Reading a nanobody interface, one mutant at a time

The target is a response regulator receiver domain-containing protein from Mucilaginibacter: MNLFIIDDDPFQHFIMEKMLTPHLTNPVDQVTHSDNADEILKFIEVNRSNADRLPDIIFLDLNMPIMNGWDFLERYKRIQQKITKLIPIYIISSSIDSRDISRLKKYTSVKDYVLKPVTRPALEKIFDTGAANAIQADLNDQ

The starting nanobody is: QVQLVESGGGLVQVGGSLRLSCVVSGSIDNFITMGWYRQAPGKRREMVADIFSSGRISYAGSVKGRFTISRDNAKKTSYLQMNNVKPEDTGVYYCRLQKEDDYWGQGTQVTVSS

Predicted structure:
Amino acid sequence: MNLFIIDDDPFQHFIMEKMLTPHLTNPVDQVTHSDNADEILKFIEVNRSNADRLPDIIFLDLNMPIMNGWDFLERYKRIQQKITKLIPIYIISSSIDSRDISRLKKYTSVKDYVLKPVTRPALEKIFDTGAANAIQADLNDQ
Amino acid sequence: QVQLVESGGGLVQVGGSLRLSCVVSGSIDNFITMGWYRQAPGKRREMVADIFSSGRISYAGSVKGRFTISRDNAKKTSYLQMNNVKPEDTGVYYCRLQKEDDYWGQGTQVTVSS
Repeated sequence: MNLFIIDDDPFQHFIMEKMLTPHLTNPVDQVTHSDNADEILKFIEVNRSNADRLPDIIFLDLNMPIMNGWDFLERYKRIQQKITKLIPIYIISSSIDSRDISRLKKYTSVKDYVLKPVTRPALEKIFDTGAANAIQADLNDQ
Repeated sequence: QVQLVESGGGLVQVGGSLRLSCVVSGSIDNFITMGWYRQAPGKRREMVADIFSSGRISYAGSVKGRFTISRDNAKKTSYLQMNNVKPEDTGVYYCRLQKEDDYWGQGTQVTVSS
């Protein structure tokens, strides 16, 4: 399983590394850490036809300087139909209000949100849900 | 025209070290990643390490803690320091530069002997 973690907080990356130990039920083969949402979008777009390079899950912080998580979601929405792989996005935030939740529902790639600090049970639930929800993306080939 | 040339491959004993180098001729402007991939006989080419233009790094889980990628933009060079090598590290190592298109080196053989 290949994970992308997009967050400007180095402590969040450290916490995620500690939680991604072999104690999880689903093995993690690769983790890409970034604090640069634009760079990740460019990477996804140029690799849109190469499923082995694309993540299986994106963890996205909403509050980042320069290009925040909302900007990421808007640009991702414009390219997601061209991507050969369904990539669930999980929002990770220190706080999220009802307006944020309503806004997130407009993005079909967003599966859920998780409050910081991220816990091991929360990650295990996400990985079990992802494994159980194998998506038939070939039904929507465009 | 962009060309990539790997060097530093060869025979290394288990637990030993090698340093691979990849020199880019041509422009690296607007590159997305520089990286190293490897291919064992009869297997698919797999990612070993990527370094983004920002300096962010991603490693394959099988090499994390043993291998280190770095780059020198002035020399247009990517390095892969391979430490504590294992028999499963044997293969042809390719460097990659990704911009709009992919550019690949011709590969350098690494053989880990017991």

Every structure and binding effect here is a model's prediction, not an experimental finding. Numbering runs sequentially along each chain, without an antibody scheme.

The binder's I32, T33, F52 and Q98 rest on a target helix bearing E39, K42, F43, V46 and N47, while its CDR2 also lies along the target's Q30 to D35. Binder R44, D50 and K64 form salt bridges with target D52, R53 and E17, respectively. Each mutant is compared with the template, the best design so far.

What does I32V+R56P do? Prediction: affinity falls, and the mutant has no reliable pose. In CDR1, I32 packs against the target's K42, F43 and V46; in CDR2, R56 lies on H33 and S34 and pairs with D35. Valine shortens the first contact, while proline removes a charge and constrains the backbone. Either could be responsible.

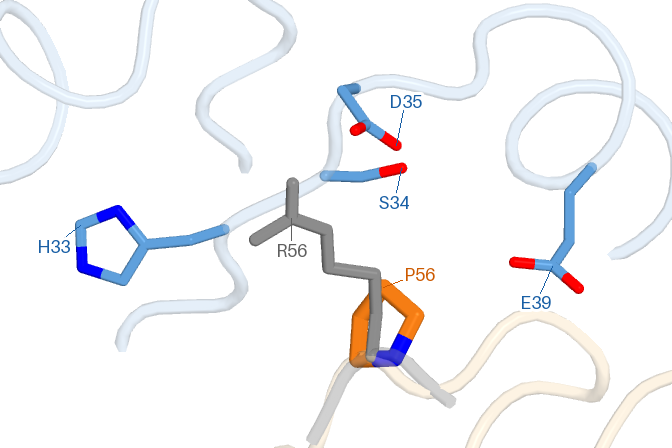
R56P near target H33, S34, D35 and E39, with the old side chain gray, the new one orange and target residues blue. Each close-up shows one of several predicted models, with close polar atoms joined by dashes; the text goes by what most predictions agree on, which may be fewer bonds.

How does I32V+S58T fare? Prediction: it binds more weakly. S58, in CDR2, hydrogen-bonds to the target's Q30 and T32. Threonine keeps the hydroxyl but adds a branch that may fit awkwardly. With no dependable pose, and I32V present again, the cause stays open.

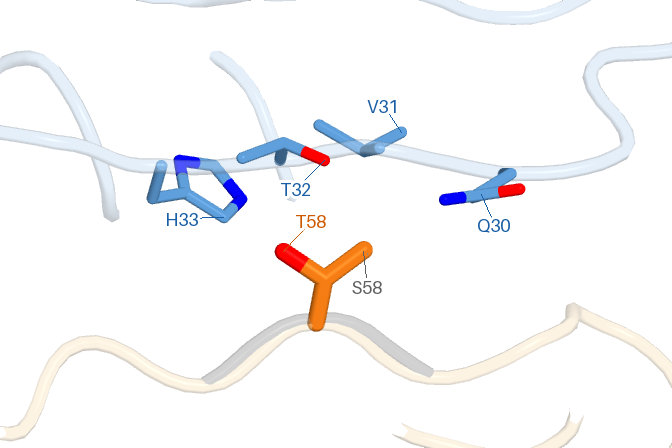
S58T laid onto the template's pose, beside target Q30, V31, T32 and H33.

And I32N+S54M? Prediction: this is a poorer binder, with uncertain placement. Asparagine brings a polar amide to the greasy patch at target F43 and V46, and methionine removes the CDR2 hydroxyl that bonds to target E39. Both are plausible costs.

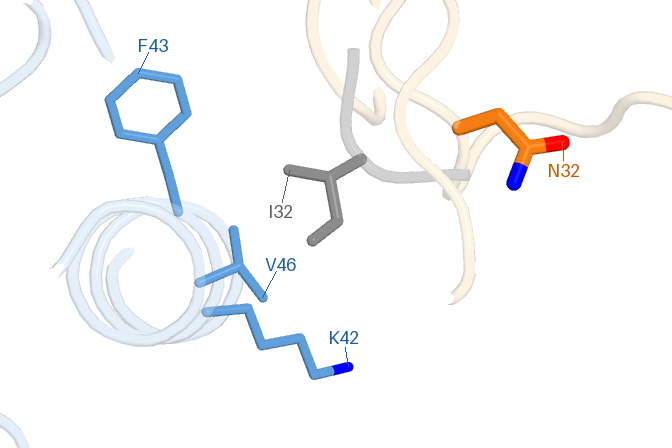
I32N overlaid on the template's pose, with target K42, F43 and V46.

What follows from R56L+Q98P? Prediction: affinity decreases, and no convincing complex emerges. Leucine cannot pair with target D35. Proline in CDR3 lacks the amide with which Q98, lying against target V46, bonds to N47, and it may also bend the loop.

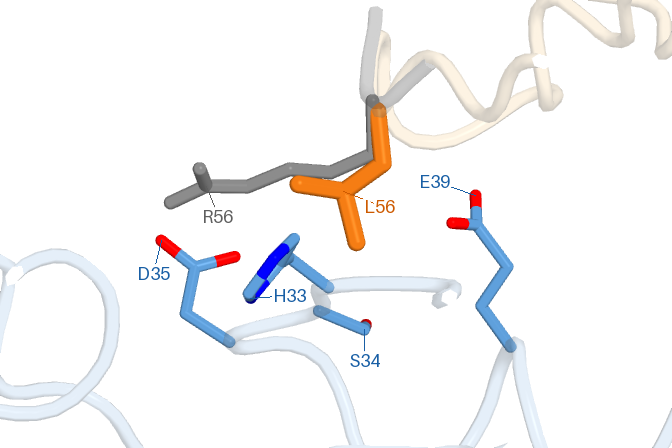
R56L placed on the template's pose, near target H33, S34, D35 and E39.

What about S53N+Y59M, both in CDR2? Prediction: affinity rises, making this the template. Where serine only grazes target E39, N53 makes a backbone hydrogen bond to it. M59, like the tyrosine, hardly reaches the target. Binder S62 gains a backbone bond with target P27, while S58 loses its bond to Q30. The added bonds may explain the gain, but neither substitution can claim it alone.

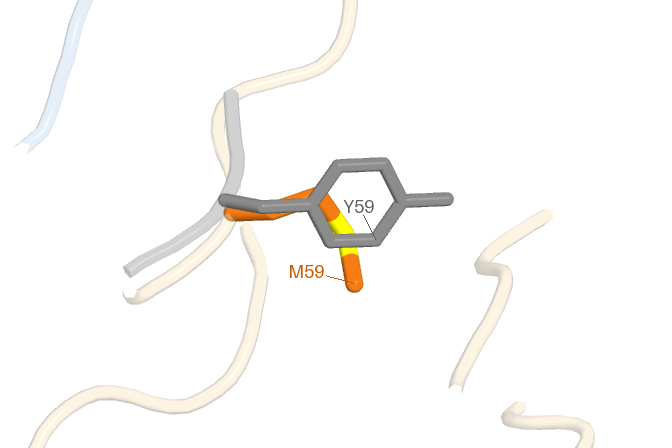
Y59M, with no target residue near enough to draw.

How does F52L+R96S compare? Prediction: it diminishes binding, leaving the pose unresolved. F52, in CDR2, covers the target's T32, E39, I40 and F43, and leucine offers less surface. Serine removes a like charge beside target R53, which sounds helpful, but R96 in CDR3 also packs against that residue.

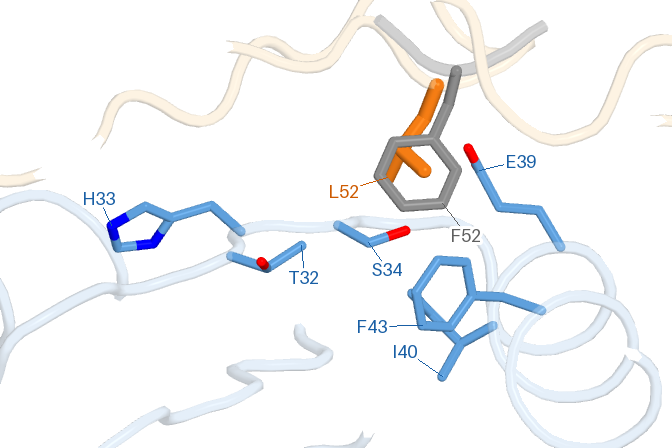
F52L among target T32, H33, S34, E39, I40 and F43.

What happens with N53R+Q98S? Prediction: affinity falls sharply, with no trustworthy pose. Arginine replaces the asparagine bonded to target E39. Serine is probably too short to reproduce the contacts of Q98 with target V46 and N47, though the two effects cannot be separated here.

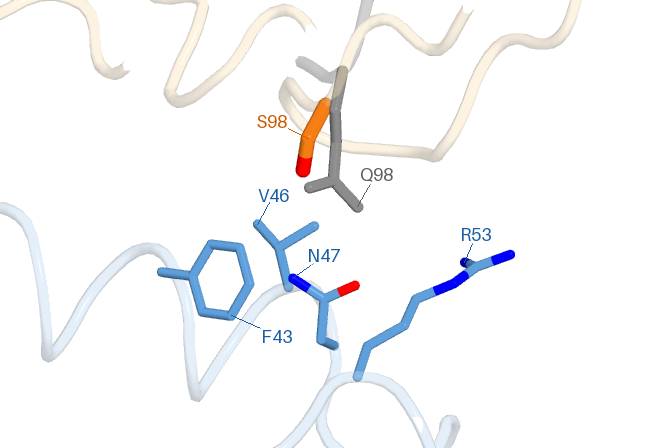
Q98S with target F43, V46, N47 and R53.

Now consider F52L+R56F: what changes? Prediction: it binds far more weakly and finds no clear placement. Position 52 loses its ring over the target helix, and position 56 trades a salt bridge to D35 for a bulky hydrophobe, probably ill suited to those polar surroundings.

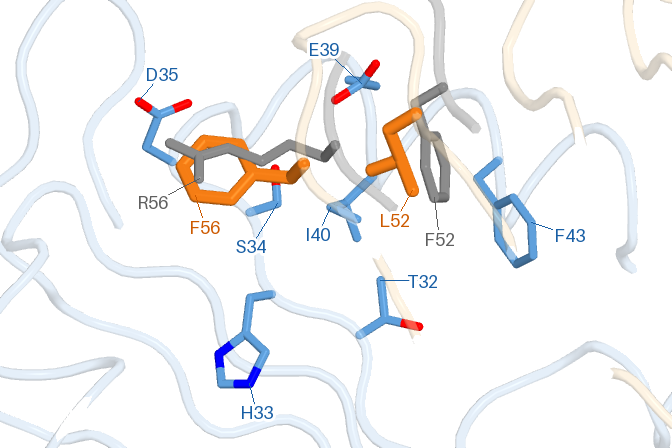
F52L+R56F beside target T32, H33, S34, D35, E39, I40 and F43.

Where does I57T+M59Y lead? Prediction: affinity is essentially unchanged, and the template stays. In CDR2, I57 has no steady contact and threonine merely brushes target H33; Y59 skims Q30 and V31. Binder S58 gains bonds to Q30 and the V31 backbone while S62 loses its bond to P27, perhaps an even trade.

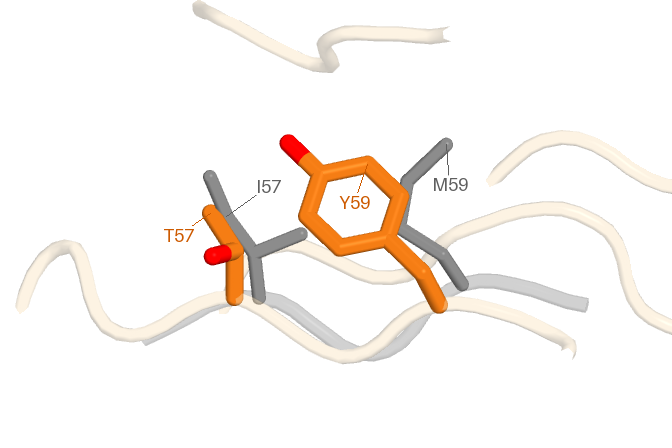
I57T+M59Y, with no target residue within drawing distance.

What should we expect of I32Y+M59A? Prediction: a much poorer binder, whose pose is unsettled. Tyrosine may be too large for the place isoleucine fills against target F43 and V46. M59 only grazes Q30, so suspicion falls on position 32, although alanine could affect the nanobody's own packing.

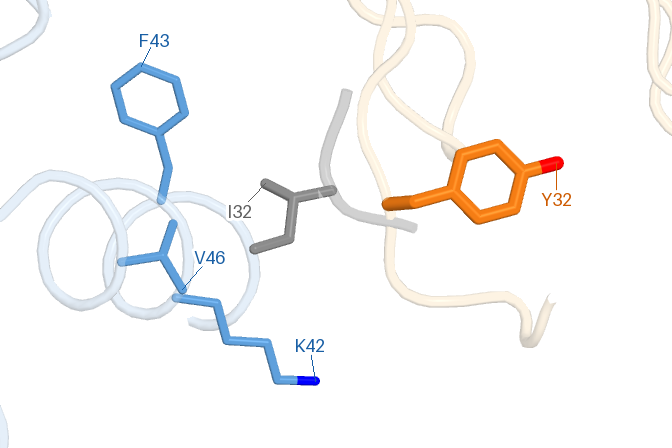
I32Y superimposed on the template's pose, against target K42, F43 and V46.

How about F52V+S58R? Prediction: affinity decreases steeply, without a credible pose. Valine probably cannot span the surface F52 covers. Arginine replaces a small hydrogen-bonding partner of target T32 with a long cation, near the target's hydrophobic F4 and F43 and its positive R53.

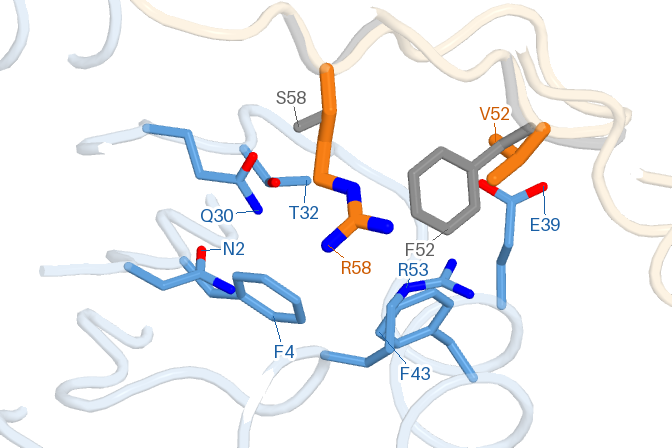
F52V+S58R laid onto the template's pose, with target N2, F4, Q30, T32, E39, F43 and R53.

What does F52W+M59Y bring? Prediction: it greatly diminishes binding, and the placement is unclear. Y59 is tolerated in earlier designs, which points toward tryptophan. Its double ring may not fit where phenylalanine meets target I40 and F43.

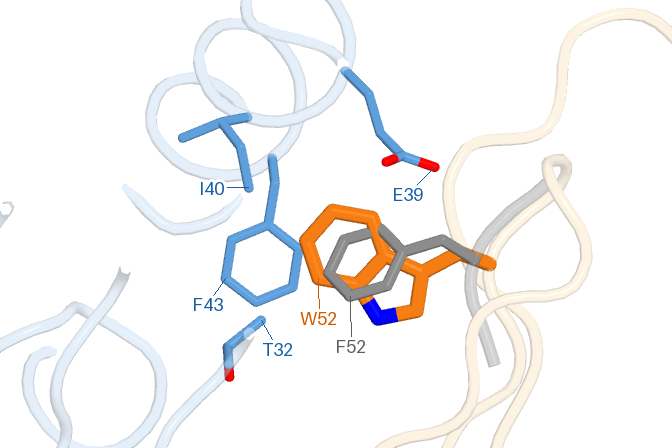
F52W next to target T32, E39, I40 and F43.

And F52W+N53S? Prediction: affinity again falls a long way, with no firm pose. Serine restores a starting residue that only grazes target E39, which may cost a hydrogen bond. Tryptophan is common to both of these large losses, suggesting that aromatic character alone is insufficient at 52.

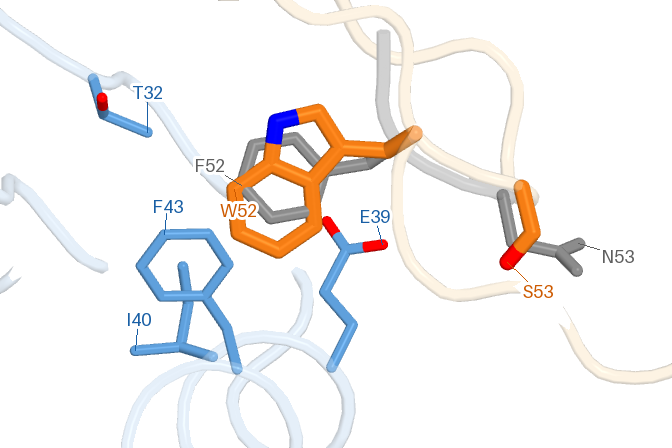
F52W from the F52W+N53S mutant, with target T32, E39, I40 and F43.

What comes of D50R+S58K? Prediction: it binds much more weakly, and no reliable complex forms. Binder D50, in CDR2, pairs with target R53, so arginine would turn attraction into repulsion. Lysine adds another positive charge nearby while removing the hydroxyl bonded to target T32.

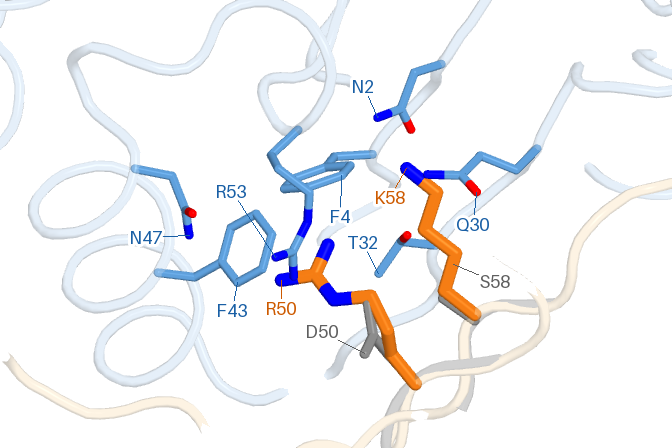
D50R+S58K set on the template's pose, near target N2, F4, Q30, T32, F43, N47 and R53.

How does N53R+S58M turn out? Prediction: it boosts binding and becomes the template. M58 exchanges the hydrogen bond to target T32 for packing on F4, T32 and F43. Binder R53 hardly touches E39, F52 leaves T32, and S62 loses its bond to P27. The flexible, uncharged methionine is the likelier source of the gain, since it reaches hydrophobic surface that serine misses. Arginine's tolerance here also points to Q98S in the earlier N53R+Q98S loss.

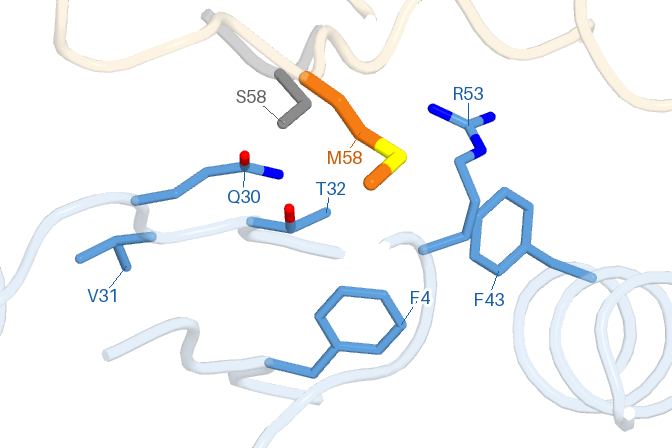
S58M with target F4, Q30, V31, T32, F43 and R53.

What does R53N+R56S do? Prediction: affinity increases greatly, and this becomes the template. N53 recovers its backbone bond to target E39. R56, by now only resting on S34, gives way to a serine that lightly touches H33, S34, D35 and E39. Around target R53, binder D102 gains a salt bridge while D50 and Y37 lose their contacts. Shedding two long cations may let CDR2 settle better, but the contacts do not clearly account for so large a gain.

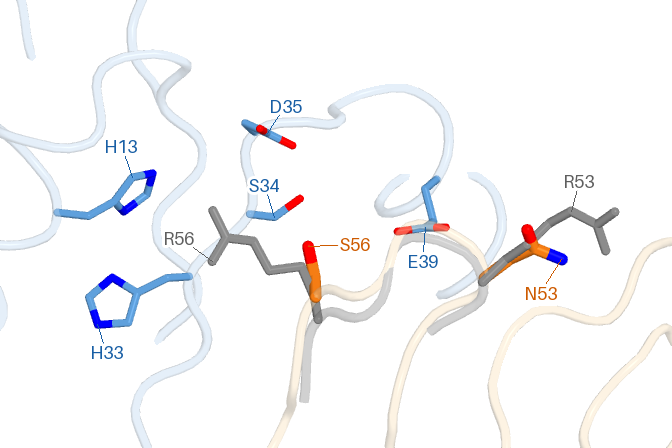
R53N+R56S near target H13, H33, S34, D35 and E39.

The best design overall carries S53N+R56S+S58M+Y59M. It is a far better predicted binder than the start, with a confidently modelled interface: QVQLVESGGGLVQVGGSLRLSCVVSGSIDNFITMGWYRQAPGKRREMVADIFNSGSIMMAGSVKGRFTISRDNAKKTSYLQMNNVKPEDTGVYYCRLQKEDDYWGQGTQVTVSS

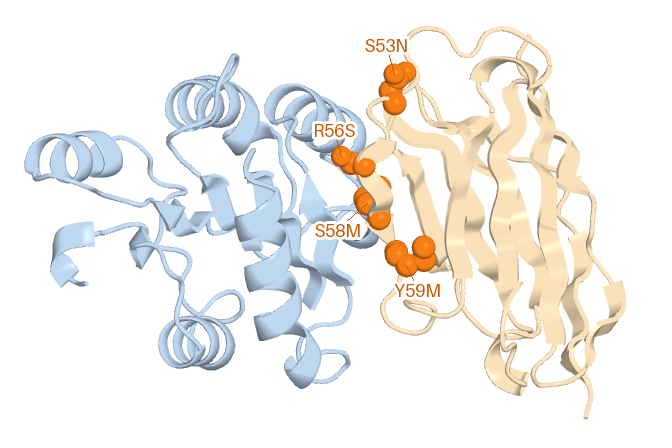
The final complex, target pale blue and binder pale orange, with side chains that differ from the start as orange spheres.

What, then, does this target want? The predictions favor hydrophobic side chains of the right size around its F43: binder I32 and F52, supported by T33, with M58 reaching on to target F4. Polar groups surround that core. Binder N53 and S54 bond to target E39, Q98 bonds to N47, and the G61 backbone meets D29. Binder R44, K64 and D102 pair with target D52, E17 and R53, respectively.

At binder position 56, a small polar residue suits the best design, so the salt bridge to D35 appears dispensable; positions 57 and 59 contribute little direct contact. The predictions argue against resizing I32 or F52, making 32 polar, replacing Q98, putting proline or large hydrophobes at 56, and adding positive charge at 50 or 58. Because every mutant pairs two substitutions, these preferences remain inferences.